The protein component of ribonuclease P from Ignavibacteriota poses a problem of mixed chemistry. The site addressed here is rich in lysine and arginine, yet it also exposes aromatic rings, small nonpolar side chains and stretches of backbone. A binder has to accommodate all of these on one surface.

The target sequence is: MLKTFGLSKAERIKSKLEFELVYNKGNTLYSNSRKLKAIFYIYTSENSSSKVAFAVFKKAGNAVWRNRVKRLLREIYRTNKYLILDSLKNKSILLVFSLNSVSQKTHPQIYINDLRVDMLNLMTKIGNEF

The starting design, an 81-residue helical minibinder, is: NAKEEIRRLIKKMDEAVERLKKLPPEEAEEEYDYIYALFDAVIKVIDDVGAEDDPEYQALIDNAENIYIEALEIYLKKKKQ

Computed backbone of the complex, before any changes:
């Protein structure tokens, strides 16, 4: 039986307060190669939750390229989010994943395997922060 | 239609970010708040339609999200001046 790991609308950061919390109070981690980074904010809550955003800014590439990168990062997160969520218990997390040294200049054609190892490395590090 | 309304909201967001870039720190908060209000309006239009699994609506909200996060980073950088 094939298991699917969905990313529901409840898992998307939407509120101004939540975006501001992660950017003002969050901690930053980089993947080992420093291709990717994340800002994350962990807090205590009775009902554990996780919310995520994928930030790929205009300077990284054109709109088509940027949308593809967001889709690739989201797919890797969706299928591997257990690396973080298995640690939650009585905690919640706000996450923003973004590029650091990757751009359309460095990767005019970008594929999921260009991002997978760094994304898994980054998610494993975040899971160890609980 | 709902997609055209979202595209109009996104265009307004793009224009507002360009204005935000030029504003002095003491004038930036109102423009930044307006950009969030536009992003929130995009979210509400998508919620009203119930189209969270439609690829085109997902691409539209992904675009609006990027613009808002860019605005947040610009705003926070101005506040440090």
């Amino acid at each position: 039986m094939l298991k699917t790991f969905g990313l529901s609308k409840a898992e998307r950061i939407k509120s101004k307060l939540e975006f501001e919390l992660v950017y003002n109070k969050g901690n930053t981690l980089y993947s080992n190669s420093r291709k990717l980074k994340a800002i994350f904010y962990i807090y205590t809550s009775e009902n554990s939750s996780s919310k995520v955003a994928f930030a790929v800014f205009k300077k990284a590439g054109n709109a088509v390229w940027r949308n593809r990168v967001k889709r690739l990062l989201r797919e890797i997160y969706r299928t591997n989010k257990y690396l973080i969520l298995d640690s939650l218990k009585n905690k919640s997390i706000l996450l923003v994943f973004s590029l650091n040294s990757v751009s359309q200049k460095t990767h005019p054609q970008i594929y999921i395997n260009d991002l997978r190892v760094d994304m898994l490395n980054l998610m494993t590090k975040i899971g160890n922060e609980f | 239609n709902a997609k055209e309304e979202i595209r109009r909201l996104i265009k307004k967001m793009d224009e507002a970010v360009e204005r935000l870039k030029k504003l002095p720190p003491e004038e930036a908060e109102e423009e930044y708040d307006y950009i969030y209000a536009l992003f929130d309006a995009v979210i509400k239009v998508i919620d009203d339609v119930g189209a969270e699994d439609d690829p085109e609506y997902q691409a539209l909200i992904d675009n609006a999200e990027n613009i808002y996060i860019e605005a947040l980073e610009i705003y926070l950088k101005k506040k440090k001046q």

All structures and outcomes described here are computed from models of the binding interface, and none is measured. Each round applies its changes to the running best, initially the starting design, and is judged against it.

Round 1 combines D47S and I69K, and the pair is predicted to be severely damaging. No reliable bound arrangement emerges. In the starting design, binder Asp47 forms a salt bridge with target Lys9, while binder Ile69 nestles among target Phe19, Tyr23, Ala55 and Phe57. Placing a charge in that nonpolar patch is probably costly, although the acid is removed at the same time.

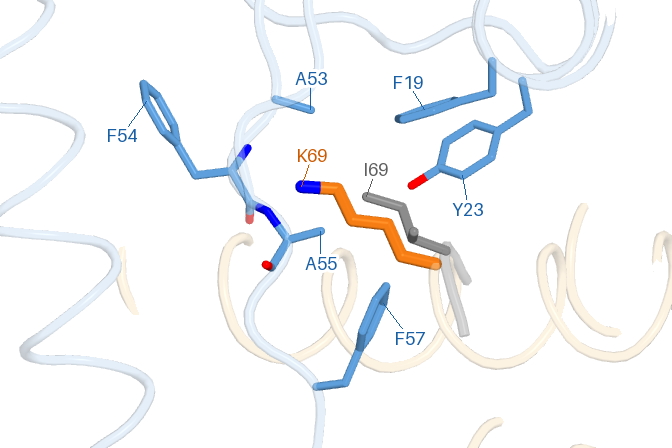
I69K, laid onto the earlier design's pose, near target Phe19, Tyr23, Ala55 and Phe57, with the old side chain gray, the new one orange and target residues blue. These views use one predicted model apiece and draw its polar contacts as dashes; the description keeps to bonds found in a majority of the models.

Round 2 introduces Y32N and E65D, with a damaging predicted effect. Binder Tyr32 lies against target Lys16 and hydrogen-bonds to Glu20, whereas asparagine only grazes Lys16. Binder Glu65 bridges target Arg12 and Lys70 and touches Ala53, but aspartate keeps only Arg12. Both replacements may simply be too short.

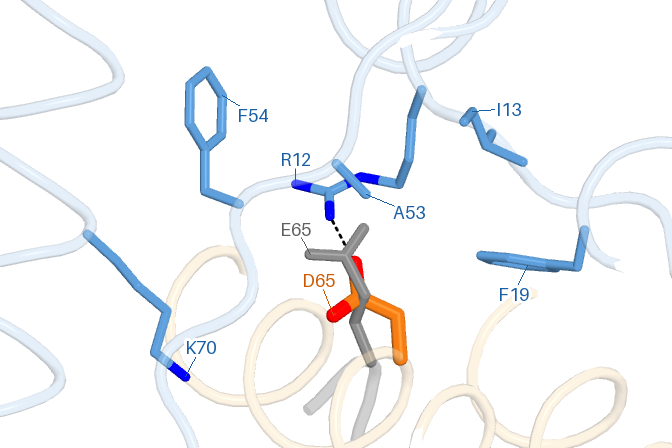
E65D with target Arg12, Ala53 and Lys70.

In round 3, I69F with L72F is predicted to be highly damaging. The ring at binder position 69 gives up target Tyr23 and reaches Ala53 and Val96, while the ring at 72 trades target Phe19 for Glu20. Binder Tyr32 also loses its hydrogen bond. The added bulk seems to disturb the fit around the nonpolar patch.

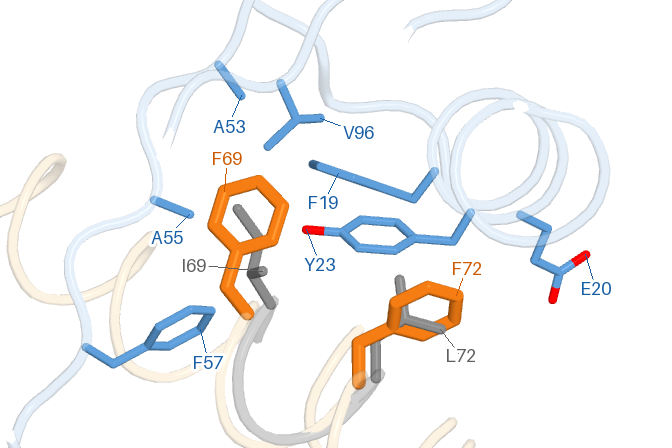
I69F and L72F among target Phe19, Glu20, Tyr23, Ala53, Phe57 and Val96.

Round 4 pairs N66D with I69L and is predicted to be tolerated, scoring about level, so neither change is kept. Like the original asparagine, binder Asp66 hydrogen-bonds to the backbone of target Val56, and its charge adds salt bridges to target Arg66 and Lys70. Leucine retains all of isoleucine's partners. Elsewhere, binder Glu65 leaves target Ala53 and binder Glu73 loses a hydrogen bond to target Tyr23, which may offset any gain.

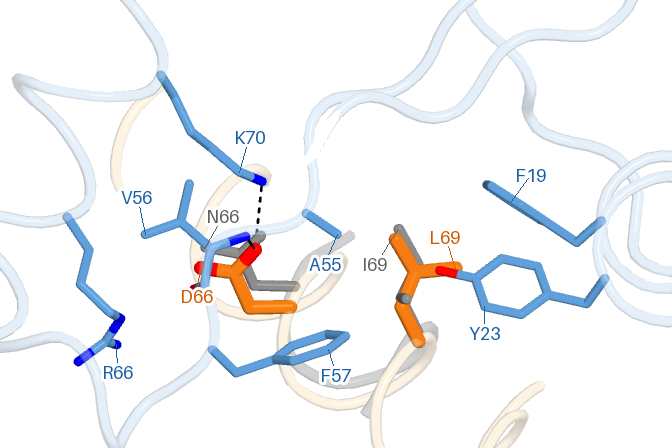
N66D and I69L with target Phe19, Tyr23, Val56, Arg66 and Lys70.

For round 5, Y68F and I69V, the prediction is damaging. Binder residue 68 still rests on target Phe19 without its hydroxyl, but the smaller valine at 69 no longer reaches target Ala55. An underfilled patch is a plausible cause, despite new contacts nearby.

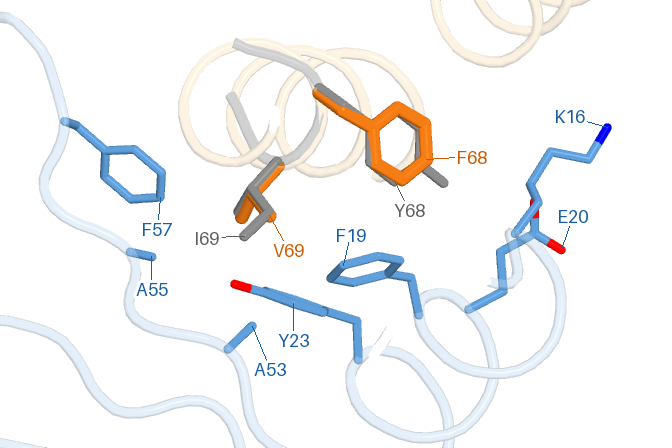
I69V and Y68F beside target Phe19, Tyr23, Ala55 and Phe57.

Round 6 makes I43L and L72D, which prove severely damaging in the prediction. The model cannot place the binder with confidence. Binder Ile43 normally leans on target Lys14, and binder Leu72 covers target Phe19 and Tyr23. A carboxylate against those rings is the likelier culprit, though the changes are not tested separately.

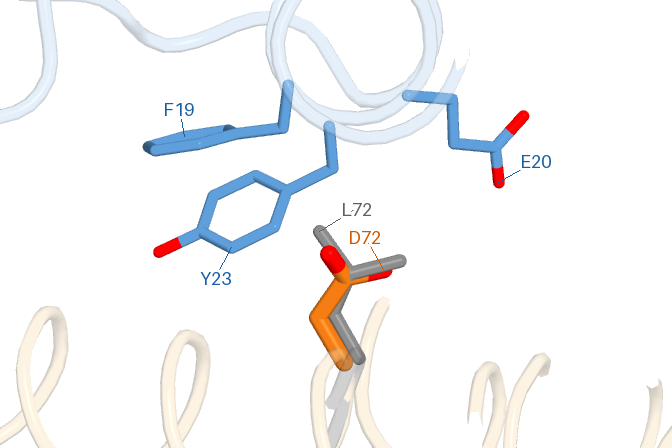
L72D, laid onto the earlier design's pose, facing target Phe19, Glu20 and Tyr23.

Y32L and L76I, in round 7, are predicted to be damaging. Binder Ile76 settles onto target Tyr23, which the original leucine only brushes. Binder Leu32, however, holds no lasting contact, so tyrosine's links to target Lys16 and Glu20 disappear. Binder Asp33 also ends up near the like-charged Glu20. These drawbacks appear to outweigh the new packing.

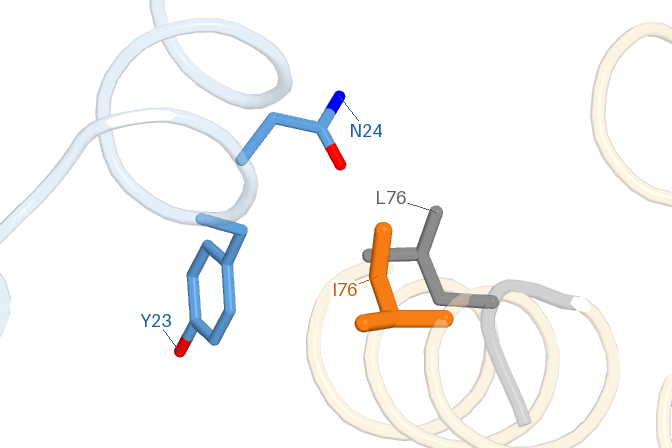
L76I next to target Tyr23 and Asn24.

Round 8 tests Y36F with D47N, and the predicted result is damaging. Phenylalanine preserves the packing of binder Tyr36 on target Ser15 and Lys16, but lacks its hydrogen bonds to the backbone of Lys14 and Lys16. Neutral binder Asn47 lets go of target Lys9. Polar interactions vanish at both positions with nothing in exchange, and either loss could matter.

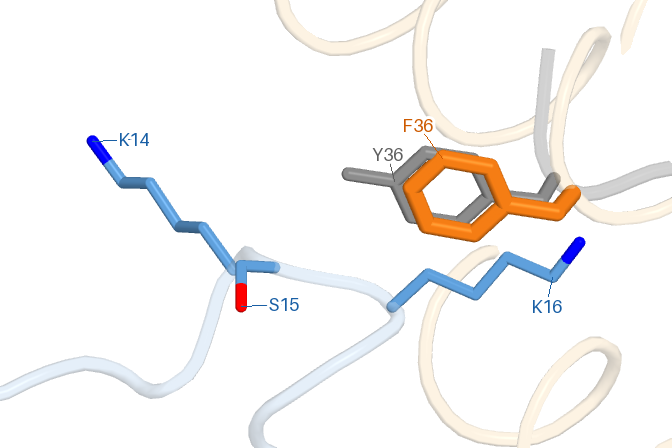
Y36F alongside target Lys14, Ser15 and Lys16.

Round 9 brings Y36M and E65N, predicted to be very damaging. The complex has no dependable geometry, so new contacts cannot be assigned. The changes remove both the ring that lies on target Ser15 and Lys16 and the charge that pairs with target Arg12 and Lys70, plausibly loosening both contacting helices at once.

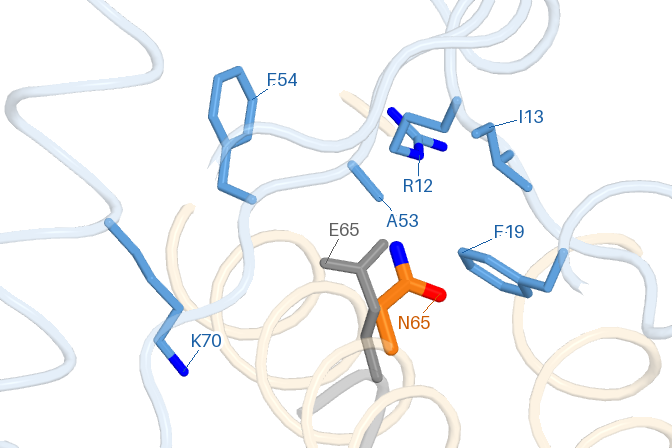
E65N near target Arg12, Ala53 and Lys70.

In round 10, Y36L and Q58K are predicted to do heavy damage. Binder Leu36 touches only target Lys16, and neighboring binder residues 32, 33 and 43 lose contacts with target Lys16 or Lys14. Binder Gln58 hydrogen-bonds to target Arg12, but lysine hardly meets it and brings a like charge. The second helix appears to need a broader side chain at 36, though repulsion at 58 may contribute.

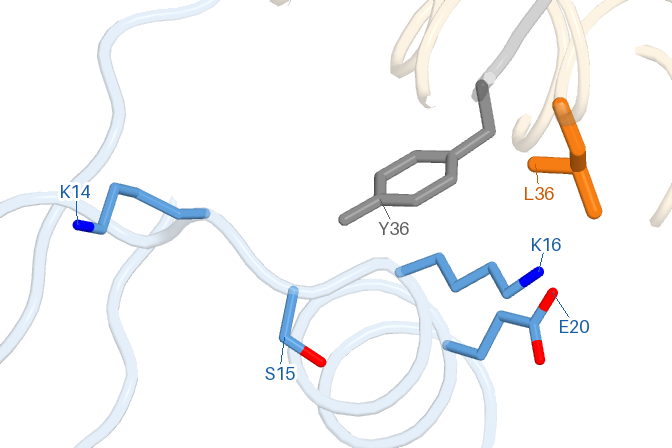
Y36L with target Lys14, Ser15 and Lys16.

Round 11 combines F39L and N66H, a strongly damaging pair by prediction. Binder Leu39 scarcely reaches target Phe19, on which phenylalanine rests. Binder His66 keeps the hydrogen bond to the target Val56 backbone and touches Phe57, but abandons Lys70. Binder Glu65 also loses its salt bridge to target Lys70, and binder Glu70 leaves target Phe57.

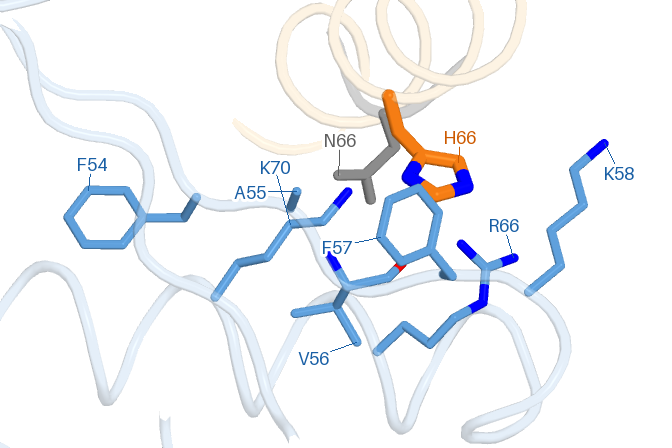
N66H near target Val56, Phe57 and Lys70.

Round 12 repeats F39L, now with N66Q, and is predicted to be tolerated, with too little difference to displace the running best. Binder Gln66 retains the backbone hydrogen bond and lies along target Ala55, Val56 and Phe57. Since F39L is shared, the gap between this round and round 11 traces to position 66. Both variants lose the same links to target Lys70, so flexible glutamine probably just fits this surface better than a rigid imidazole.

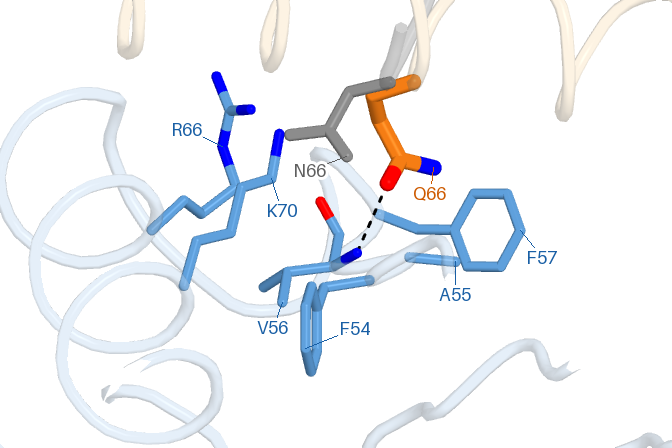
N66Q along target Ala55, Val56 and Phe57.

D14S and Y68V, in round 13, are predicted to be highly damaging. Binder Ser14 cannot replace the salt bridge from aspartate to target Lys58. Binder Val68 still touches target Phe19, but binder Phe39 moves off that ring, and binder Tyr36 loses its hydrogen bond to target Lys14. The lost charge and the reduced aromatic surface may both contribute.

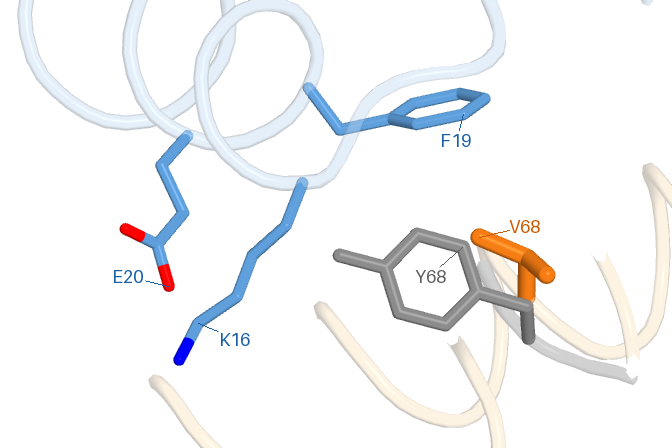
Y68V beside target Lys16, Phe19 and Glu20.

Round 14 introduces D62R and L72Q, and the predicted damage is severe. No trustworthy pose is found. Binder Asp62 pairs with target Arg12 and Arg74 and also contacts Lys70, so arginine would put positive charge into an already positive cluster. Glutamine at binder position 72 meanwhile offers a polar group to the rings of target Phe19 and Tyr23.

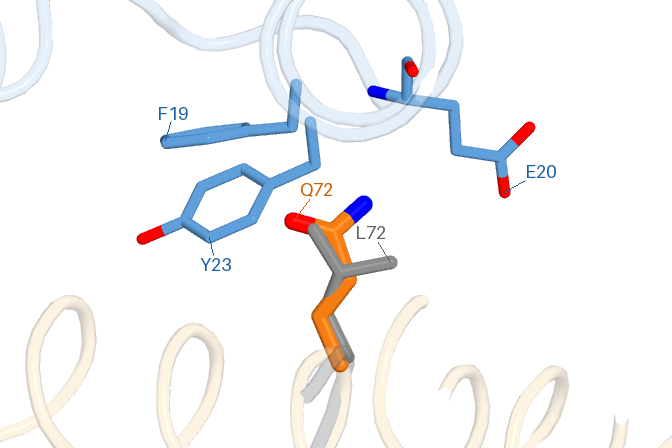
L72Q, laid onto the earlier design's pose, facing target Phe19, Glu20 and Tyr23.

With N66T and L72A, round 15 is predicted to be very damaging. Binder Thr66 lies along target Ala55 to Phe57 and hydrogen-bonds to Lys70, but not to the Val56 backbone. Binder Ala72 is too short to keep leucine's hold on target Phe19 and Tyr23. Uncovering those rings is a likely cost, although threonine's share is unresolved.

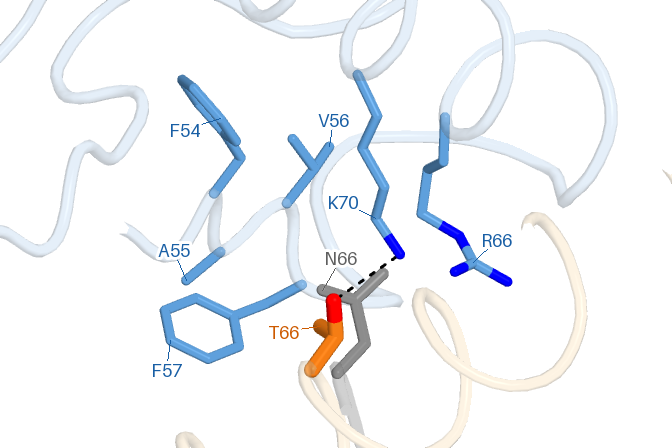
N66T with target Ala55, Val56, Phe57 and Lys70.

Round 16 joins I61Y to N66D and is predicted to be advantageous, so both changes enter the running best. Binder Asp66 again forms salt bridges with target Arg66 and Lys70. Binder Tyr61 only skims target Arg12, Ile13 and Lys14, where isoleucine sits against Arg12, and binder Asp62 and Glu65 lose their bridges to that arginine. The added charge pairing may help, but N66D also appears in the level result of round 4, and the contacts do not fully explain the gain.

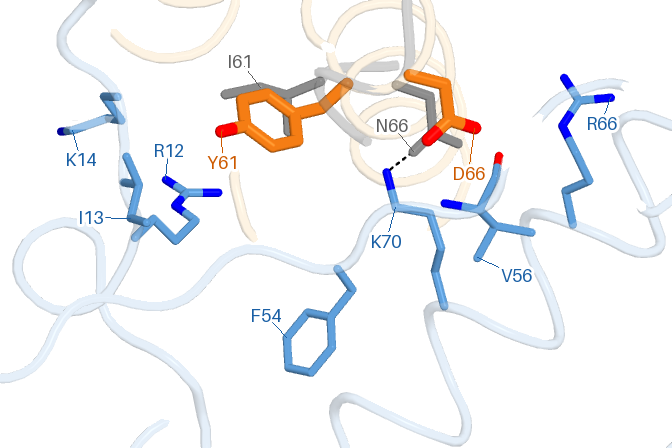
N66D and I61Y with target Arg12, Ile13, Lys14, Arg66 and Lys70.

Round 17 applies Y32D and D53Y to this new running best, with a strongly damaging predicted outcome. Binder Asp32 gains a salt bridge to target Lys16 but sits close to target Glu20, probably turning tyrosine's hydrogen bond into repulsion. At binder loop position 53, aspartate has no stable partner, and tyrosine makes only glancing contact with target Leu2, Lys3 and Phe5.

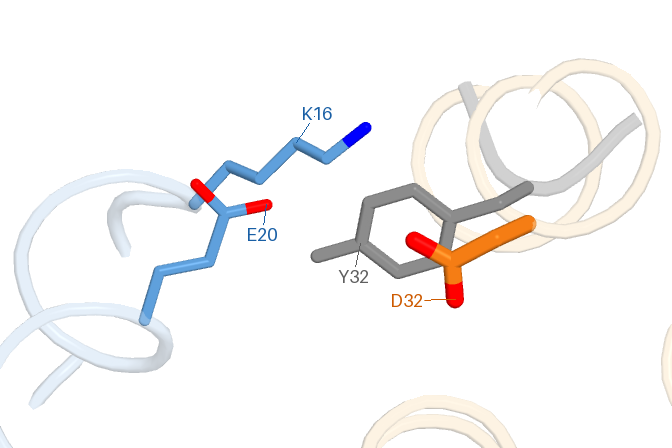
Y32D with target Lys16 and Glu20.

In round 18, Y36W and I43M are predicted to be advantageous, and both are carried forward. Binder Trp36 gives up the hydrogen bond to the target Lys14 backbone, but keeps the packing on Ser15 and Lys16 and extends it to Phe19. Binder Met43 rests on target Lys14 as isoleucine does, and binder Tyr32 gains packing on target Glu20. The larger ring may more than repay the lost hydrogen bond, though methionine could share the credit.

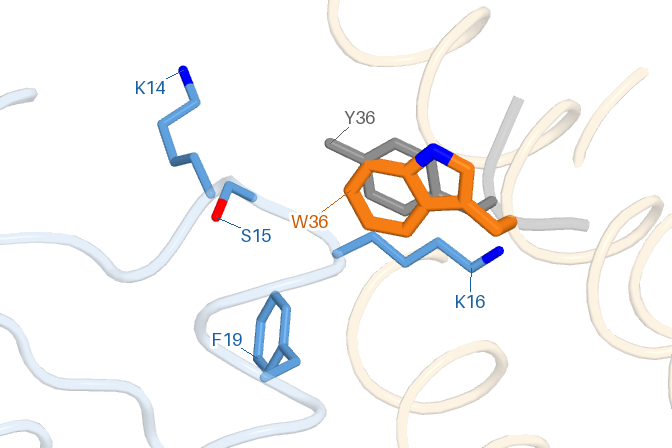
Y36W against target Lys14, Ser15, Lys16 and Phe19.

The best design overall carries Y36W, I43M, I61Y and N66D. It is predicted to improve on the starting design, and its interface is modelled with confidence.

Its sequence is: NAKEEIRRLIKKMDEAVERLKKLPPEEAEEEYDYIWALFDAVMKVIDDVGAEDDPEYQALYDNAEDIYIEALEIYLKKKKQ

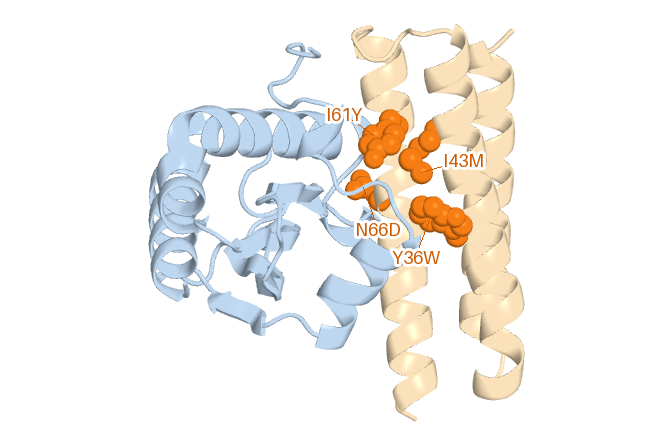
The whole final complex, with the target pale blue, the binder pale orange and side chains that differ from the start as orange spheres.

Because changes come in pairs, most preferences at single positions remain inferences. The predictions favor a closely fitted nonpolar center over target Phe19, Tyr23, Ala55 and Phe57, with isoleucine or leucine at binder position 69, leucine at 72 and an aromatic ring at 68. Variants with charged, polar, smaller or bulkier residues at 69 or 72 all fare worse. Along target Lys14 to Glu20, the predictions favor a large aromatic at binder position 36, with tryptophan there accompanied by methionine at 43, and tyrosine at 32.

Around this center, the predictions favor acids facing the target's basic residues: binder Asp14 to Lys58, Asp33 to Lys16, Asp47 to Lys9, Asp62 to Lys70 and Arg74, and Glu65 to Lys70. Binder position 66 suits aspartate, which can meet the target Val56 backbone along with Arg66 and Lys70, while asparagine and glutamine also serve. The models argue against histidine at 66, against removing the acids or adding positive charge near target Arg12, and against placing an acid beside target Glu20.